Mutating a minibinder against a Knr4/Smi1-like domain-containing protein

The target is a Knr4/Smi1-like domain-containing protein from Archangiaceae.

Target sequence: MSPIIKDSEPPVSKARIQEVEKLIGSELPEPYKRFLLKHNGGTPTPCEFLFRSKDKPPRPAILSWFLAIHDGPYENFLEHFKDFQGRIPGDTVAIARDPGGDLILLGLRGPLRGKIFFWTKKLEPLDGSPTPPELLHEVADDFDSFMNSLFDT

Starting binder, the first reference: MSKELSEEEKEKLKEAIKEVIEEIKKPEEPTVEDIEKILEKLSKKYEELKPFSIIFQLKDILEILKSEAYHKKNVKIRISELEYLLELLE

The predicted pose of the binder on its target:
């Protein structure tokens, strides 16, 4: 079941998405691009997802905001890309955040491409180097599966 | 690339974190402008500091506070996260 999305920014064009792809150095996976064309950012209902860590049972988290492609200062996709460059794995990009600013990541390249991960600040090495991709919490195999898995408790 | 924060750097960060906590604890909700002033002051301080995870985390919390102030949400829930950063500096 697809979630209801509220508080999206004004629609983004295909041309604007292509500019963003040039800036981030990768084409976005098609399911996520379809989402952006329909809903430029916003808040989903239902909003909970499960994430999985090595040797631990799945746990719930909350998605508060999908990031938007826009020029405003809040929940901004490109600002998050710039701010987290060198902190998250380089083959990923932030597409959403939880209430505390932990990130939902989308794989851009290689074995990660199209997959959804959850990055918490506890995964960040103390020396400020990027989180190794093998430490990311796993969420979903693709964006459509992720969206269909959102739930309410 | 691994370096530890010096004691002087730790004290600067503790002072900054405590200032944020005190601002949030005030009865009046902070405005976006209040938080932007804190971010600007912190940016100047940490340009001199080495890039450490805790500096990134403090900046991240301040950006969330700014978003919460803009969206008229309860900012006081961030106090426990800021106190956690103080614990990391002990």
């Amino acid at each position: 079941m697809s979630p209801i999305i509220k508080d999206s920014e004004p629609p983004v064009s295909k041309a604007r998405i292509q500019e963003v792809e040039k800036l981030i150095g990768s084409e976005l996976p098609e399911p996520y691009k379809r989402f952006l064309l329909k809903h430029n950012g916003g808040t989903p209902t239902p909003c909970e997802f499960l994430f999985r860590s090595k040797d631990k049972p799945p746990r719930p988290a909350i998605l508060s905001w999908f990031l938007a492609i826009h020029d405003g200062p809040y929940e901004n996709f490109l600002e998050h890309f710039k701010d987290f460059q060198g902190r998250i794995p380089g083959d990923t990009v932030a597409i959403a955040r939880d209430p505390g600013g932990d990130l939902i990541l989308l794989g851009l390249r290689g074995p990660l491409r199209g997959k959804i991960f959850f990055w918490t600040k506890k995964l960040e090495p103390l020396d400020g180097s990027p989180t190794p991709p093998e430490l990311l919490h796993e969420v979903a195999d693709d964006f459509d599966s992720f969206m269909n898995s959102l739930f309410d408790t | 690339m691994s370096k530890e924060l010096s004691e002087e750097e730790k004290e600067k960060l503790k002072e900054a974190i405590k200032e944020v906590i005190e601002e949030i604890k005030k009865p009046e909700e902070p405005t976006v402008e209040d938080i932007e002033k804190i971010l600007e002051k912190l940016s100047k301080k940490y340009e001199e500091l080495k890039p450490f995870s805790i500096i990134f985390q403090l900046k991240d919390i301040l950006e969330i506070l700014k978003s919460e102030a803009y969206h008229k949400k309860n900012v006081k829930i961030r106090i426990s996260e800021l106190e956690y950063l103080l614990e990391l500096l002990e």

All structures and binding outcomes here are computed predictions, and none has been measured.

1. Q: The binder's F52, in helix 3, only grazes the target's L126. How would you characterise the predicted impact of F52K on the bound state? A: It is destabilised relative to the reference. The variant cannot be placed on the target with confidence, and so faint an original contact does little to explain why.

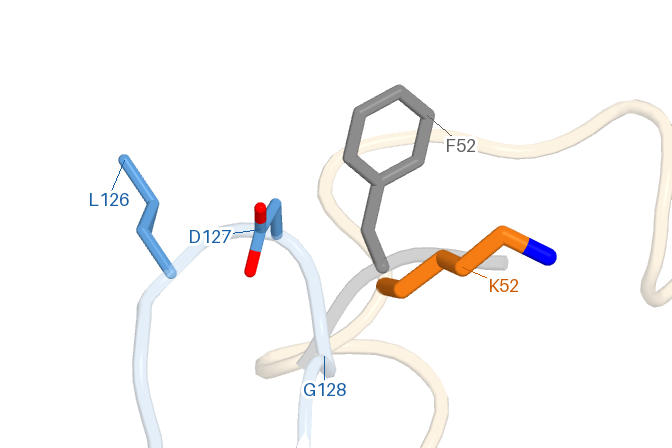
F52K near the target's L126, D127 and G128, with the old side chain in gray, the new one in orange and target residues in blue. Only one of the repeated predictions is pictured each time, with dashes for its possible hydrogen bonds; a bond that most other predictions lack is treated as absent in the text.

2. Q: In helix 3, the binder's D60 lies against the target's F84 and forms a salt bridge with R87, while its I64 rests on the target's R97, G100 and G101. True or false: D60W with I64H changes predicted binding very little. A: False; it deteriorates, and no reliable pose emerges. Tryptophan cannot keep the salt bridge, and histidine puts a polar ring where an aliphatic side chain sat. Either could be responsible.

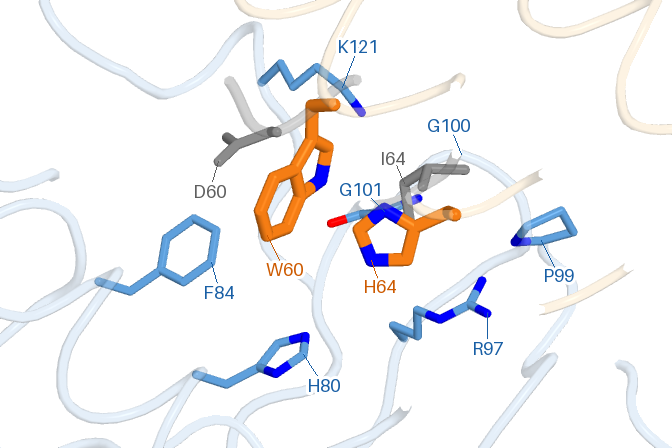
D60W and I64H, with target residues including F84, R97, G100 and G101.

3. Q: The binder's S67, also in helix 3, hydrogen bonds to the target's E75 and R97. How does the S67K variant fare against the reference? A: It is predicted to fare far worse, with no dependable binding geometry. Lysine might seem a good partner for E75, but it also brings length and positive charge close to R97. A small, neutral hydroxyl probably suits this mixed pair better.

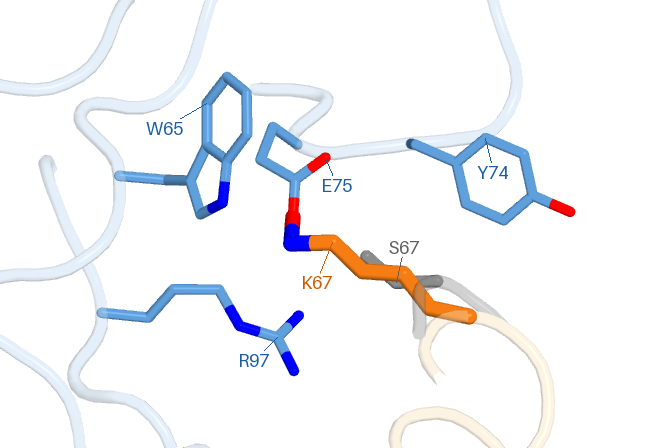
S67K beside the target's W65, Y74, E75 and R97.

4. Q: The binder's S2, in the N-terminal loop, just brushes the target's D127, and its D60 meets the target's F84 and R87. What do S2H and D60F together do to the modelled bound state? A: They destabilise it greatly, leaving the binder's placement uncertain. An aromatic ring might pair with F84, but it gives up the salt bridge to R87. That is a plausible cause, though S2H may contribute.

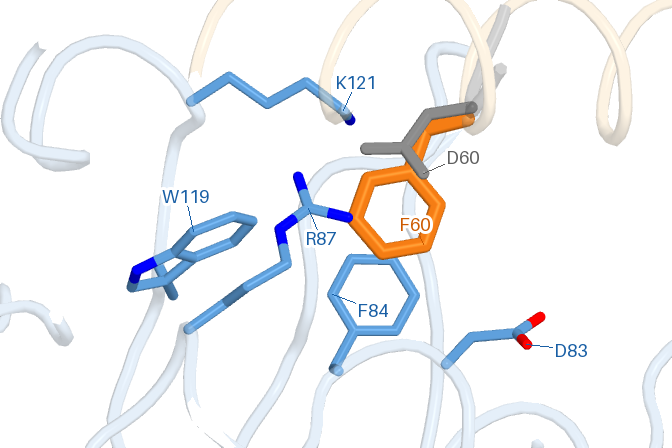
D60F, with the variant laid onto the earlier design's pose, near target residues including F84 and R87.

5. Q: Along helix 3, the binder's F56 leans on the target's R87 and G128, and its Y70 on the target's Y74. True or false: F56N with Y70E makes little difference to predicted binding. A: False; it weakens, and no convincing complex forms. Two broad aromatic surfaces give way to smaller polar groups, so lost packing is a likely reason, but the cost cannot be divided between them.

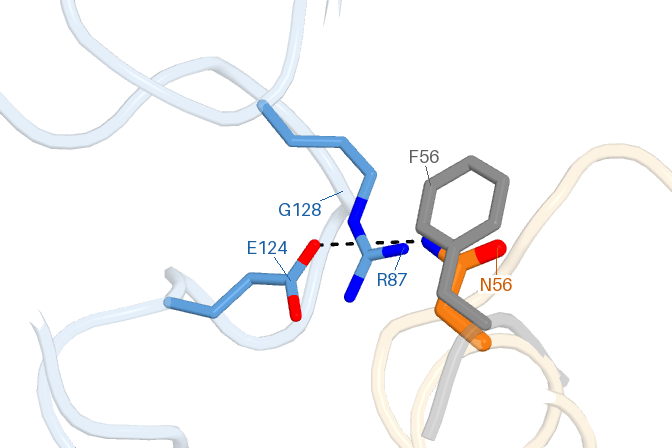
F56N with the target's R87, E124 and G128.

6. Q: The binder's S53, early in helix 3, sits against the target's E124 and L126 and shares a backbone-to-backbone hydrogen bond with L126. How does S53Y compare with the reference? A: It is predicted to fare about equally, and is not carried forward. Y53 still packs against L126, but the E124 contact and the hydrogen bond drop away. The larger ring may make up for those losses.

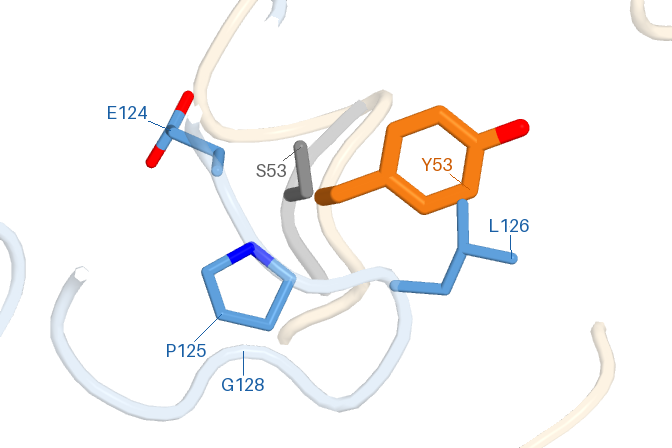
S53Y beside the target's E124, P125, L126 and G128.

7. Q: The binder's Y70 rests against the target's Y74. How would you characterise the predicted impact of Y70F alone on the bound state? A: It is destabilised, and the pose becomes uncertain. Phenylalanine keeps the ring and lacks only the hydroxyl, so that group appears to matter. Y70 shows no hydrogen bond to the target, however, and the contacts leave its role unexplained.

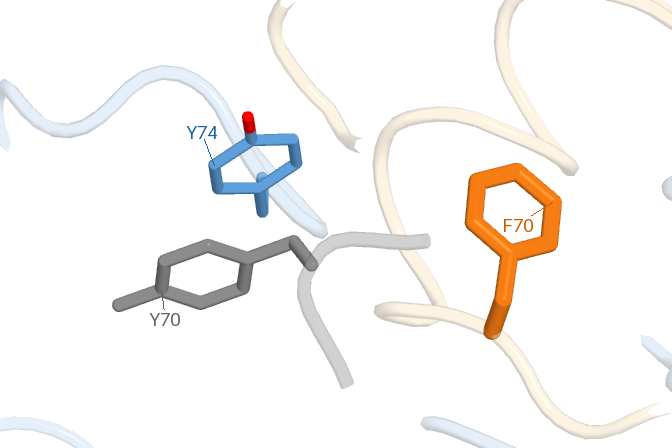
Y70F and the target's Y74, with the variant laid onto the earlier design's pose.

8. Q: The binder's P51, in the loop before helix 3, hardly reaches the target's D127, and its E68, within that helix, hardly reaches the target's P99. True or false: P51H with E68W leaves predicted binding much as it was. A: False; it deteriorates sharply, with no trustworthy pose. Such marginal contacts do not account for this. Losing proline may loosen the loop, or tryptophan may crowd the edge of the interface.

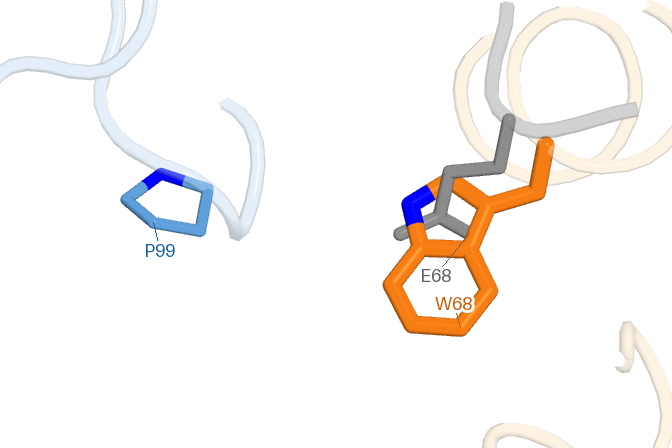
E68W next to the target's P99.

9. Q: The binder's D60 contacts the target's F84 and R87, and its Y70 contacts the target's Y74. How does a variant carrying D60M and Y70R fare? A: Worse than the reference, by prediction, and without a well-defined complex. All three replacements of D60 remove its negative charge and accompany a decline, which fits a useful salt bridge. None is tested alone, though, and Y70 is already sensitive to mutation.

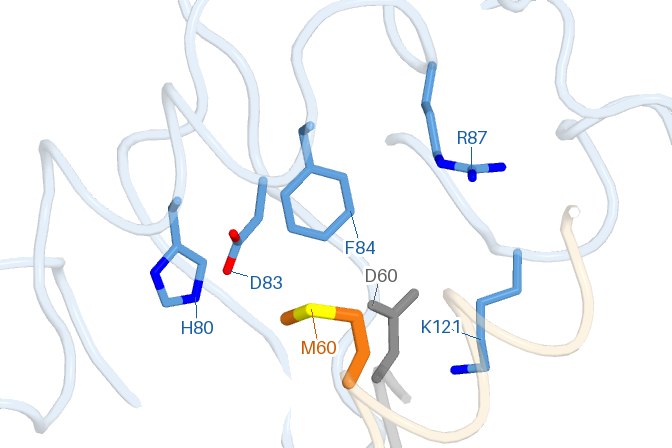
D60M among the target's H80, D83, F84, R87 and K121.

10. Q: In helix 3, the binder's K66 lies along the target's Y74, and its E68 skims the target's P99. What is the expected effect of K66H with E68Q on the bound state? A: It is destabilised, and no pose is reliable. Histidine may cover the Y74 ring less well than lysine's long, flexible chain, but the effect of neutralising E68 cannot be separated out.

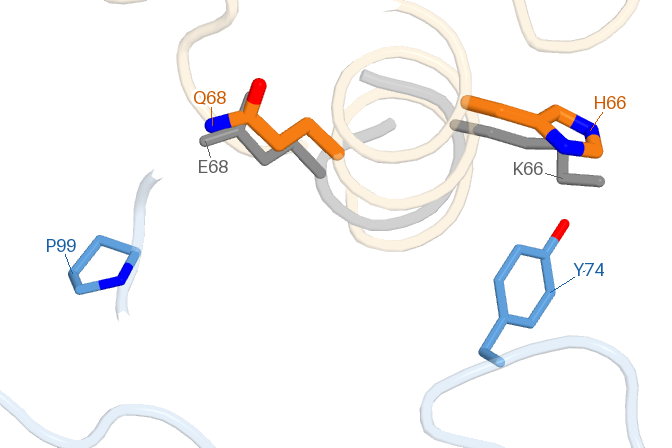
K66H and E68Q with the target's Y74 and P99.

11. Q: The binder's I64 packs against the target's R97, G100 and G101, while its I77, in helix 4, makes no lasting contact with the target. True or false: I64V with I77H changes predicted binding very little. A: False; it improves greatly, and this variant becomes the reference. V64 packs only against G100, H77 makes no lasting contact either, and the binder's P51 gains a backbone-to-backbone hydrogen bond with the target's G128. A smaller side chain may seat helix 3 more comfortably against the glycines, or H77 may act indirectly; neither can take the credit alone.

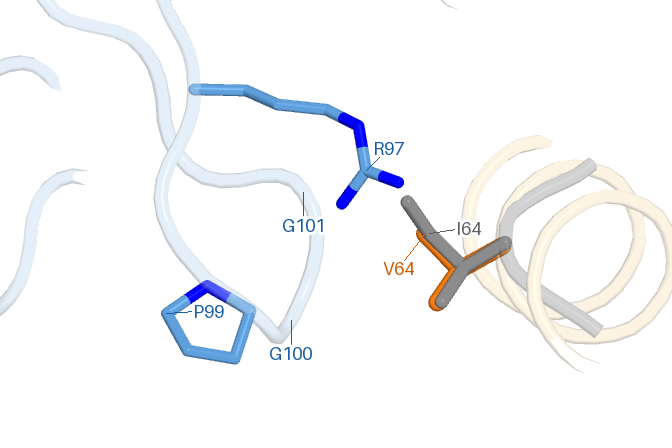
I64V with the target's R97, P99, G100 and G101.

12. Q: The binder's K72, in the loop after helix 3, has no persistent contact with the target. How does K72G fare against the new reference? A: It is predicted to fare far worse. G72 makes no steady contact either, but the binder's P51 and Q57 lose their hydrogen bonds to the backbone of the target's G128 and K121, while its R78 gains one to the backbone of the target's P99. Glycine may make the helix end more flexible and so shift distant contacts.

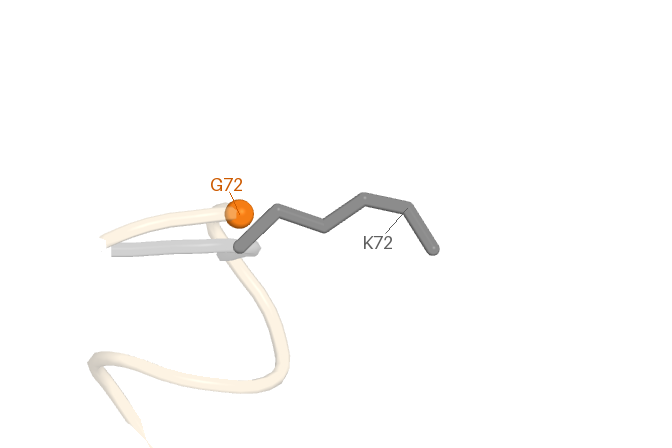
K72G, with no target residue close enough to be drawn.

13. Q: In the reference carrying I64V and I77H, the binder's F52 still only grazes the target's L126. What is the predicted impact of F52K on this bound state? A: It is strongly stabilised, and the variant becomes the reference. K52 itself only brushes the target's L126 and D127. Elsewhere, the binder's L5 now packs against L126, its S53 hydrogen bonds to the backbone of the target's P125, and its Q57 to the target's E124. The binder's D60 no longer sits near the like-charged E124, and V64 leaves the target's G100. The gain seems to come from a reseating of the interface. Since this mutation is unfavorable in the starting design, its value evidently depends on the rest of the binder.

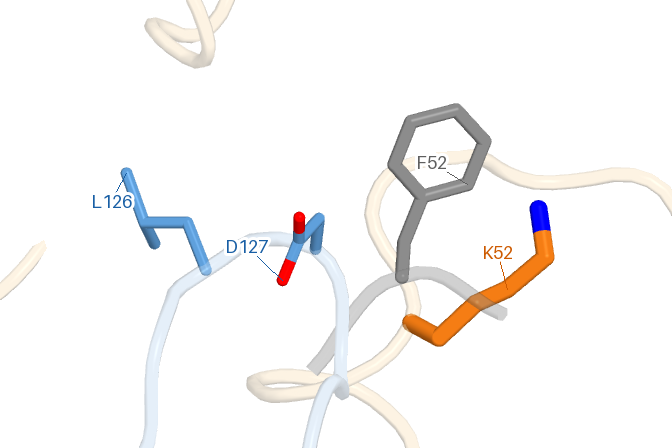
F52K beside the target's L126 and D127.

14. Q: The binder's Y70 continues to lie against the target's Y74. True or false: in this reference, Y70F has little effect on predicted binding. A: False; it deteriorates severely, and the binder has no convincing placement. The preference for tyrosine holds in two backgrounds, strengthening the inference that its hydroxyl matters.

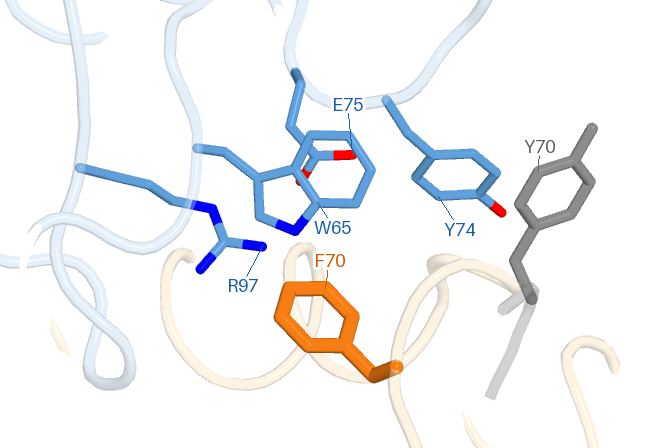
Y70F, with the variant laid onto the earlier design's pose, near the target's W65, Y74, E75 and R97.

15. Q: The binder's S67 now touches the target's Y74 as well as hydrogen bonding to E75 and R97. How does S67D fare against the reference? A: Far worse, by prediction. D67 forms a salt bridge with R97 but sits close to the like-charged E75. The binder's L5, Q57 and I61 lose contacts with the target's L126, E124 and K121, respectively, and new ones from its S2, D60 and R78 do not compensate. Taken with S67K, this suggests that either charge conflicts with one member of the E75 and R97 pair.

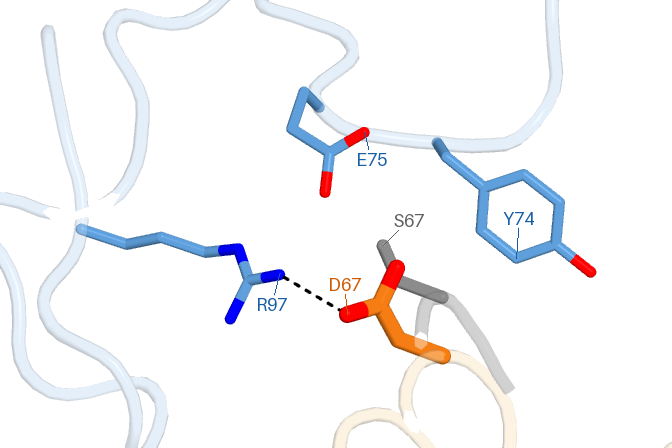
S67D with the target's Y74, E75 and R97.

16. Q: The binder's L5, in the N-terminal loop, packs against the target's L126, and its Y70 against the target's Y74. How would you characterise the predicted impact of L5I with Y70F on the bound state? A: It is heavily destabilised, with no credible pose. Y70F alone already causes a large decline, so L5I evidently does not rescue it, and its own effect remains unknown.

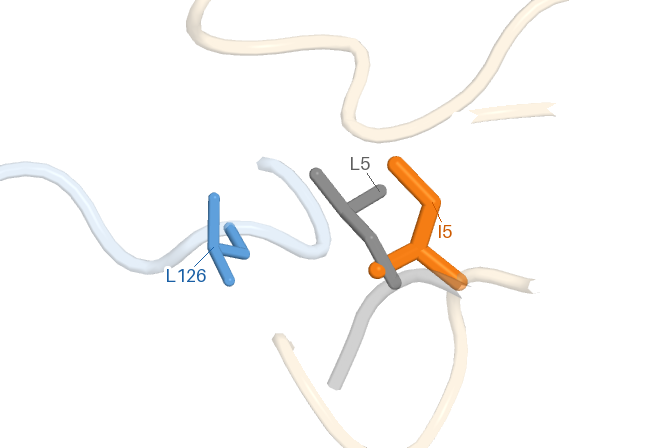
L5I and the target's L126, with the variant laid onto the earlier design's pose.

The best design is variant 13, carrying F52K, I64V and I77H. It is predicted to bind far better than the start, with a confidently modelled interface.

Final sequence: MSKELSEEEKEKLKEAIKEVIEEIKKPEEPTVEDIEKILEKLSKKYEELKPKSIIFQLKDILEVLKSEAYHKKNVKHRISELEYLLELLE

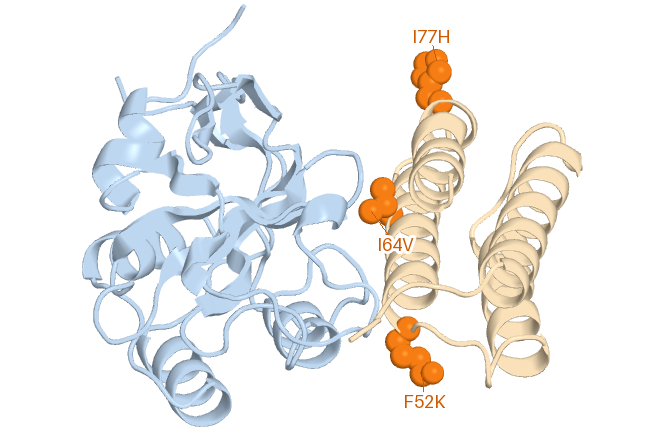
The whole final complex, with the target in pale blue, the binder in pale orange and side chains that differ from the start as orange spheres.

The predictions favor a binder whose helix 3 carries most of the interface. At one end, the binder's L5, P51, S53 and I54 gather around the target's L126, with S53 hydrogen bonding to the target's backbone. In the middle, the binder's aromatic F56 and acidic D60 engage the target's R87, while its polar Q57 bonds to the target's E124 and K121 backbone. The binder's I61 and, from helix 4, E81, Y84 and L88 add packing against the target's G100, K121 and K122.

At the other end, the binder's K66 and Y70 cover the target's Y74, and its H71 meets the target's W65. The clearest predicted preferences are for a small, neutral hydrogen-bonding serine at binder position 67 and for tyrosine over phenylalanine at 70. Valine at 64 and histidine at 77 are favored as a pair, and lysine at 52 is favored only in their company. The predictions argue against either charge at 67, glycine at 72 and, less certainly, a hydrophobic replacement for D60.